Design review of a minibinder against V/A-type ATPase subunit F

The target is subunit F of the V/A-type H+-transporting ATPase from Saccharopolyspora, or possibly one domain of it. Its site is a largely nonpolar surface formed by a short helix, neighboring strands and both chain ends.

Target sequence: MGTVVAIGEWARVQGWGLVGVEIRGGEDAAAVQLSWDSLGDDVSVVILTPAAAEALDHRLDGSALPLVAVMPP

Starting binder, 79 residues: DKKIEVELGPLESKKGIFRITLILDFDKKNKIVKITLILTDVETGKIVIREEEEAPDDKKKIRKYSKKALFKILDYVLQ

Structure prediction before any mutation:
């Protein structure tokens, strides 16, 4: 069983920490990209806010892992 | 005895838009917590998955068992 990471605005993602999800900062695009680029091989699922998904854009394509779930607006 | 209910946030996938609710029900007598994660389909209002776990009343254990339940829900949502 791998880990789950949430990336995005703190106000939107902080609740995921209650269920063992690792919260990473993502208040702007640069922070989101750094958080994504620092993900380890043990990460199975990433939860993204819409802004975080937009900031990652094409980086989300073409890979089987990690699985990505996007929060709606 | 204490009960906490939190909406973790909606998630969207090809299967639809869902709401995930965490319920922690603390049993002071037995020093355990009942963990319930509920996946609800936002469009229908219907509960799709209800996962229940029991953990000792310890923060690290509660997070571990909650994550176990969360993976079952995410496996469904992300298929």
């Amino acid at each position: 069983m791998g880990t789950v990471v949430a990336i995005g605005e703190w106000a939107r993602v902080q609740g995921w920490g209650l269920v063992g999800v690792e919260i990473r900062g993502g208040e702007d695009a640069a922070a989101v990209q750094l958080s994504w680029d620092s993900l380890g091989d043990d990460v199975s699922v990433v939860i993204l806010t819409p802004a975080a998904a937009e900031a990652l854009d094409h980086r989300l394509d073409g890979s089987a892992l990690p699985l990505v779930a996007v929060m709606p607006p | 005895d204490k009960k906490i209910e939190v909406e973790l946030g909606p998630l969207e996938s090809k299967k639809g838009i869902f709401r995930i609710t965490l319920i922690l029900d603390f049993d002071k007598k037995n020093k355990i917590v009942k963990i319930t994660l509920i996946l609800t389909d936002v469009e229908t209002g219907k509960i799709v998955i209800r996962e229940e776990e029991e953990a000792p009343d310890d923060k690290k254990k509660i997070r571990k068992y909650s994550k176990k339940a969360l993976f079952k829900i995410l496996d469904y949502v992300l298929q």

The binder's first two strands cover target W16, L18 and V19 and reach target P72, while its helix runs from target V19 across V4 and V45 to L67 and A69. All structures and binding outcomes here are computed predictions, and none comes from an assay. Each step is compared with the template, the best design so far.

Step 1 makes the change S66→L in the binder's helix, where serine rests against target V19. This is expected to reduce affinity. No reliable complex emerges, but leucine may be too bulky this close to the target's helix.

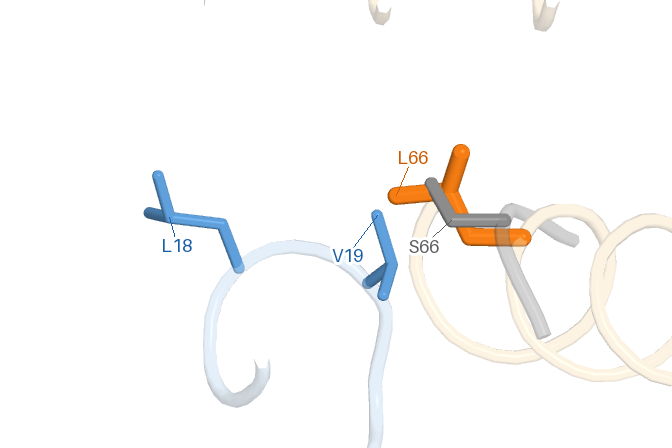
S66→L beside target L18 and V19, with the old side chain gray, the new one orange and target residues blue. Each close-up shows one of several predicted models, with close polar atoms joined by dashes; the text counts only contacts that most of the models share.

Step 2 tries L74→Y at a helix leucine lying against target V4 and V45. The change is predicted to be severely damaging. The binder has no dependable placement, perhaps because a long ring with a polar tip fits poorly against these valines.

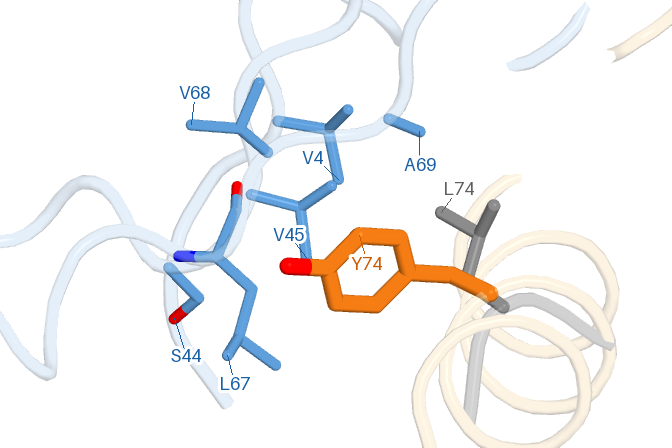
L74→Y laid onto the template's pose, near target V4, V45 and L67.

Step 3 pairs L22→I, at a second-strand contact with target L18 and V19, with L78→M, at a helix contact with target V45, L67 and A69. Affinity is expected to fall sharply. The binding mode is uncertain and neither change can be singled out, though staying nonpolar appears insufficient.

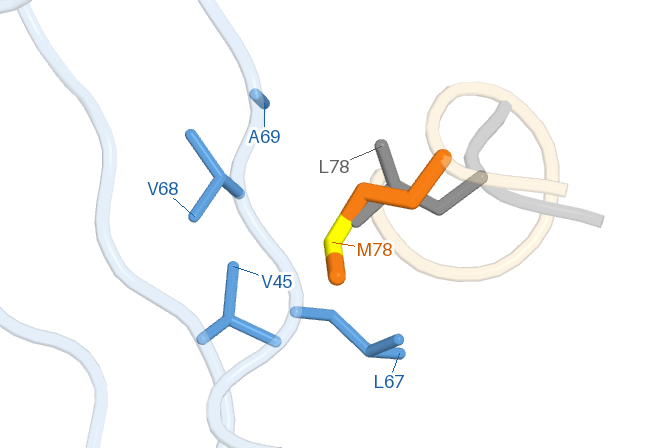
L78→M laid onto the template's pose, near target V45, L67 and A69.

Step 4 combines K67→R and L74→I. Binder K67 forms a backbone-to-backbone hydrogen bond with target V19, and L74 meets target V4 and V45. The pair is predicted to be damaging. The new contacts are unresolved. Arginine could in principle keep the backbone bond, while isoleucine's early branch may suit the helix less well.

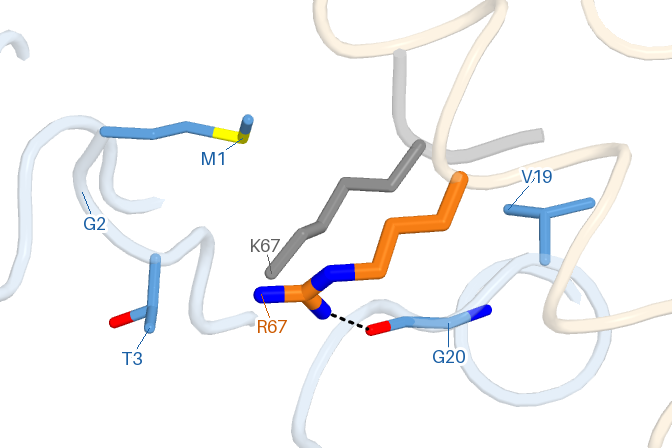
K67→R near target M1, V19 and G20.

Step 5 brings L37→M, at a third-strand residue that grazes target V19, and K67→Y, at the lysine bonded to that valine's backbone. Together they are expected to reduce affinity. Without a trustworthy model of the complex, the cause stays open.

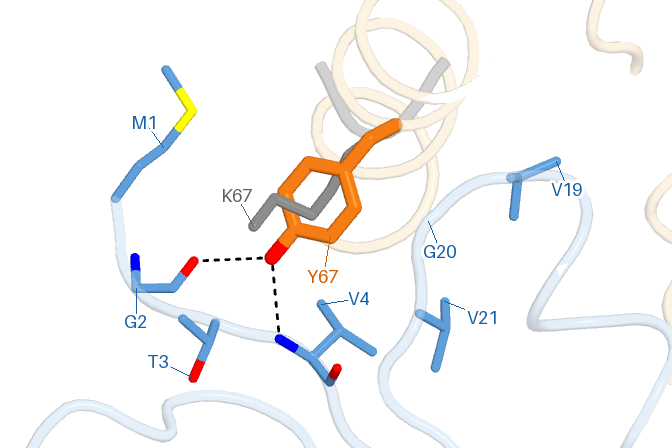
K67→Y among target M1, V4, V19 and G20.

Step 6 introduces L78→K where the helix end covers target V45, L67 and A69. A large loss of affinity is predicted. No clear docking remains, plausibly because a charged group is costly to bury on this nonpolar patch.

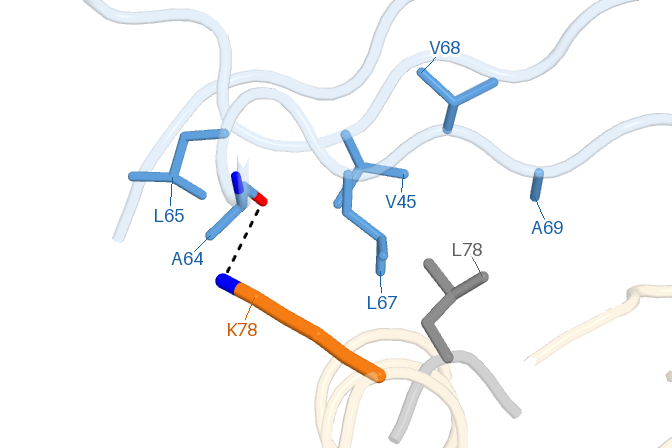
L78→K beside target V45, L67 and A69.

Step 7 applies L37→F and K67→R, again altering the binder's glancing contact and its backbone bond with target V19. The combination is predicted to be highly damaging. Its interface is undetermined; phenylalanine may crowd the binder's interior, but its effect is not isolated.

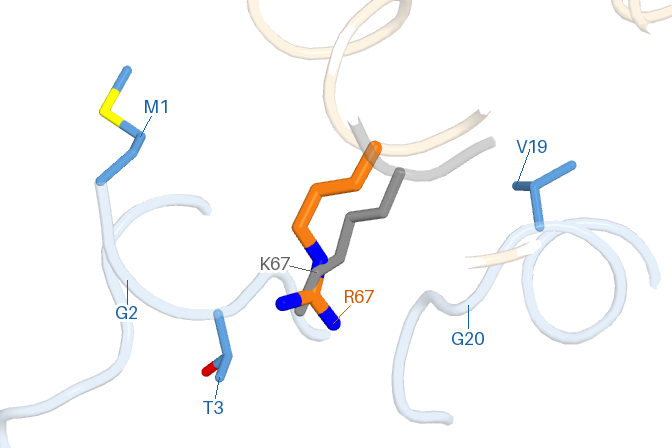
K67→R with target G2, V19 and G20.

Step 8 joins V6→I, at a first-strand contact with target L18, to S66→G, at the serine against target V19. The pair is expected to enhance affinity, and both changes enter the template. The new residues only brush those partners, while binder L8 gains contact with target G15 and binder L70 with target W16. Removing the serine side chain may let the surfaces settle closer, although I6 could also contribute.

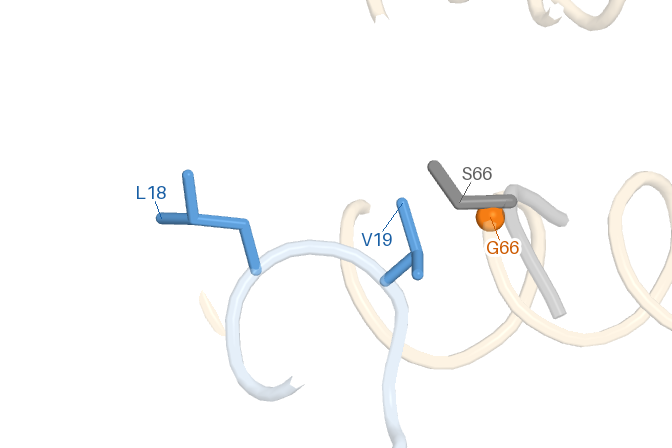
S66→G next to target L18 and V19.

Step 9 tests L22→Q and L74→R, replacing leucines that touch target L18 and V19, and target V4 and V45, respectively. This is expected to reduce affinity greatly. The binder cannot be placed reliably, probably because polar groups now face two greasy patches.

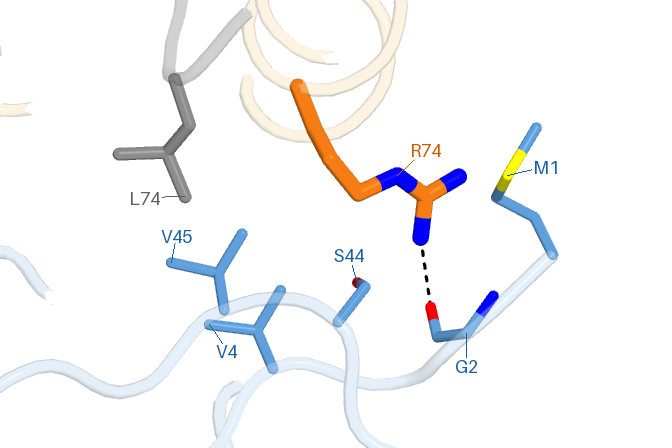
L74→R near target V4, S44 and V45.

Step 10 makes L11→M, where the first strand meets target W16, A69 and M71, and G66→W, where glycine skims target V19. The changes are predicted to be very damaging. No convincing complex results. Crowding by tryptophan would agree with step 1, though methionine may share the blame.

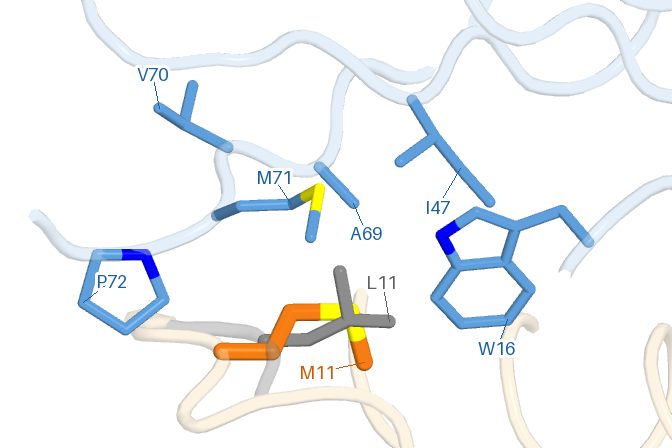
L11→M laid onto the template's pose, near target W16, A69 and M71.

Step 11 uses L78→A to shorten the side chain over target V45, L67 and A69. Predicted affinity drops steeply. The binding geometry is uncertain, but alanine adds no charge, which suggests that leucine's nonpolar bulk itself matters.

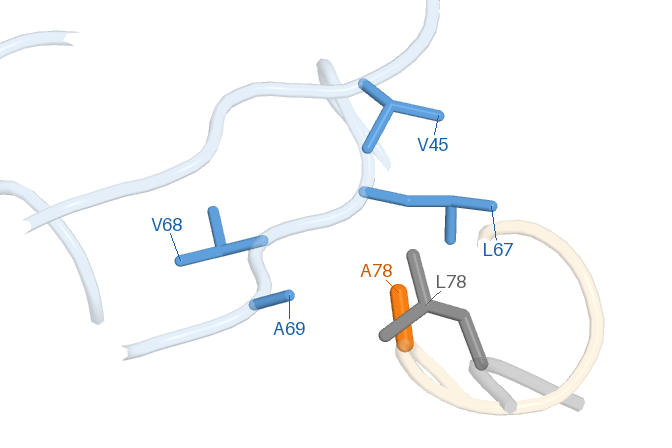
L78→A opposite target V45, L67 and A69.

Step 12 couples L8→R with K68→F. Binder L8 touches target G15, W16 and V19 and has a backbone hydrogen bond to W16, while binder K68 just reaches target M1. The pair is expected to reduce affinity markedly. Contacts cannot be assigned; arginine may be ill suited to a nonpolar spot near target R12, though K68→F could also matter.

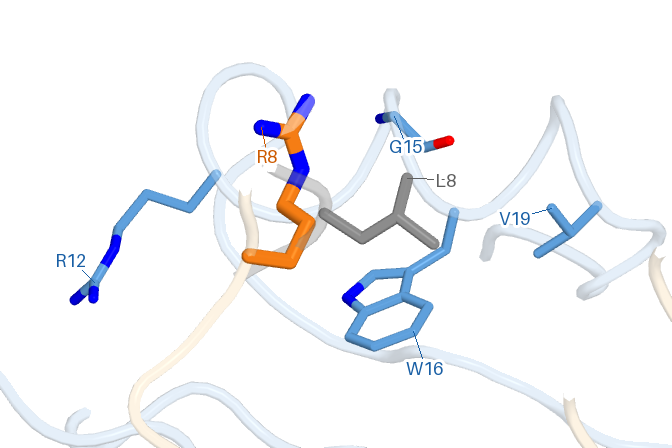
L8→R near target R12, G15, W16 and V19.

Step 13 makes P10→Q in the first strand, where proline lies against target P72. The change is predicted to be strongly advantageous and joins the template. Q10 keeps that contact, binder I17 also reaches target P72, and binder I6 and L8 settle onto target L18. Binder L8 loses its contact with target G15 and its hydrogen bond to target W16, and binder L11 leaves target M71. Releasing proline's backbone constraint may let the strand seat better overall.

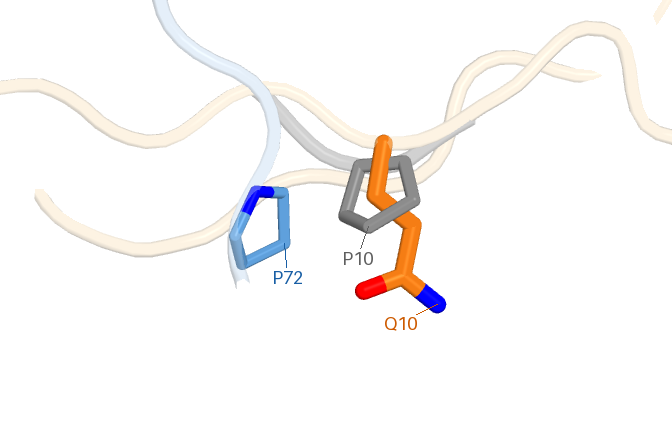
P10→Q beside target P72.

Step 14 combines L22→I, over target L18 and V19, with L74→N, over target V4 and V45. Much weaker binding is predicted. The variant has no well-defined placement. Asparagine is polar and a poor helix former, which may explain the loss, but L22→I is not tested alone.

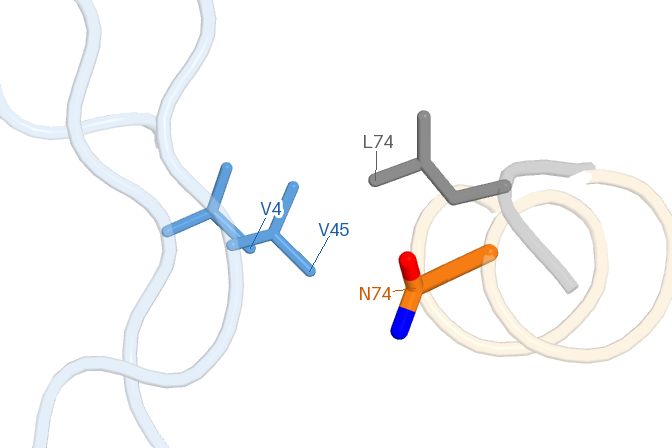
L74→N facing target V4 and V45.

Step 15 tries L8→M, at the leucine on target W16, L18 and V19, and F71→Y, at the helix ring spanning target M1 through V4. Together they are predicted to be severely damaging. M8 trades target L18 for G15, and binder L70 picks up target V19. Y71 still lies on target M1 and V4, and hydrogen-bonds to the G2 backbone, but no longer packs against G2 or T3. The new bond apparently cannot offset the altered packing at one or both positions.

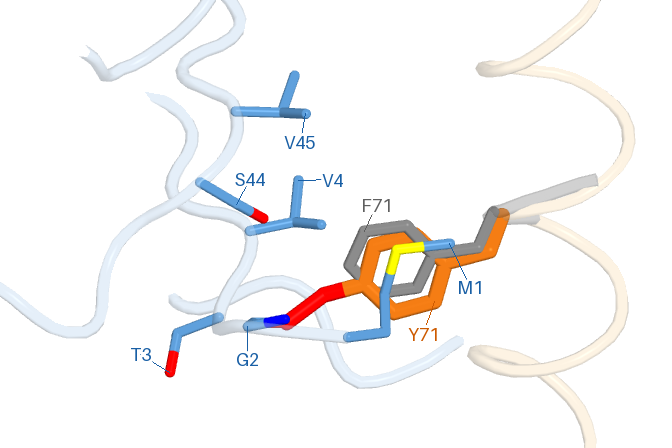
F71→Y with target M1, G2, T3 and V4.

Step 16 places G66→L at the glycine lightly touching target V19. This is expected to reduce affinity substantially. Binder L66 and L70 now press on that valine, and binder E12 contacts target P72. However, binder L22 loses target V19, binder R63 loses target G20, and the backbone bond from binder K67 to target V19 disappears. Leucine seems to act as a wedge, making its own contact at its neighbors' expense.

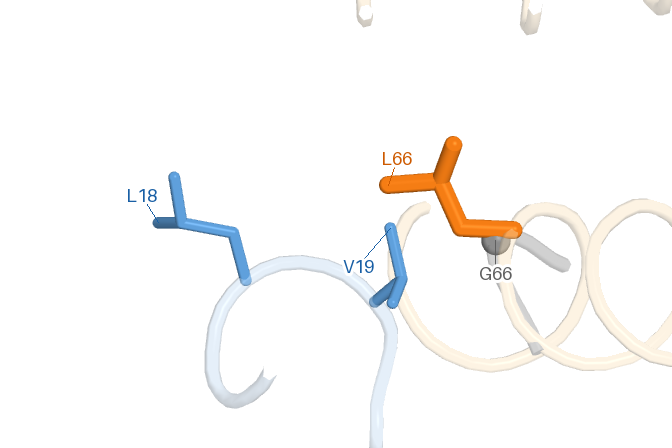
G66→L against target L18 and V19.

The best design is the template from step 13, carrying V6→I, P10→Q and S66→G, and it is predicted to bind far better than the start.

Final sequence: DKKIEIELGQLESKKGIFRITLILDFDKKNKIVKITLILTDVETGKIVIREEEEAPDDKKKIRKYGKKALFKILDYVLQ

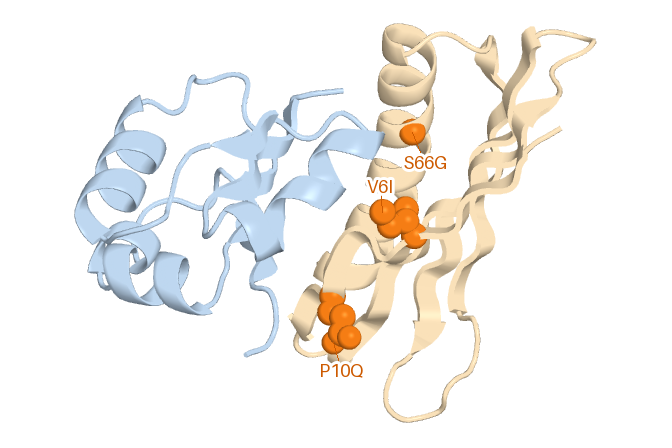
The final complex, with the target pale blue, the binder pale orange and side chains that differ from the start as orange spheres.

The predictions favor a closely fitted nonpolar face. On the binder's strands, I6, L8, L11, I20 and L22 cover target W16, L18 and V19, and glutamine is preferred to proline at position 10, beside target P72. On the binder's helix, they favor phenylalanine at 71 over the target's N-terminus, leucine at 74 on target V4 and V45, and leucine at 78 on target V45, L67 and A69. Support for the choices at binder positions 6, 8, 11, 22 and 71 comes only from paired changes.

They also favor a very small residue at binder position 66, with backbone hydrogen bonds retained from binder K67 to target V19 and from binder E12 to target V70. They argue against bulk at 66, tyrosine at 74, a shortened side chain at 78, and polar or charged replacements for the interface leucines. Even a conservative swap that adds a contact needs weighing against the contacts it displaces.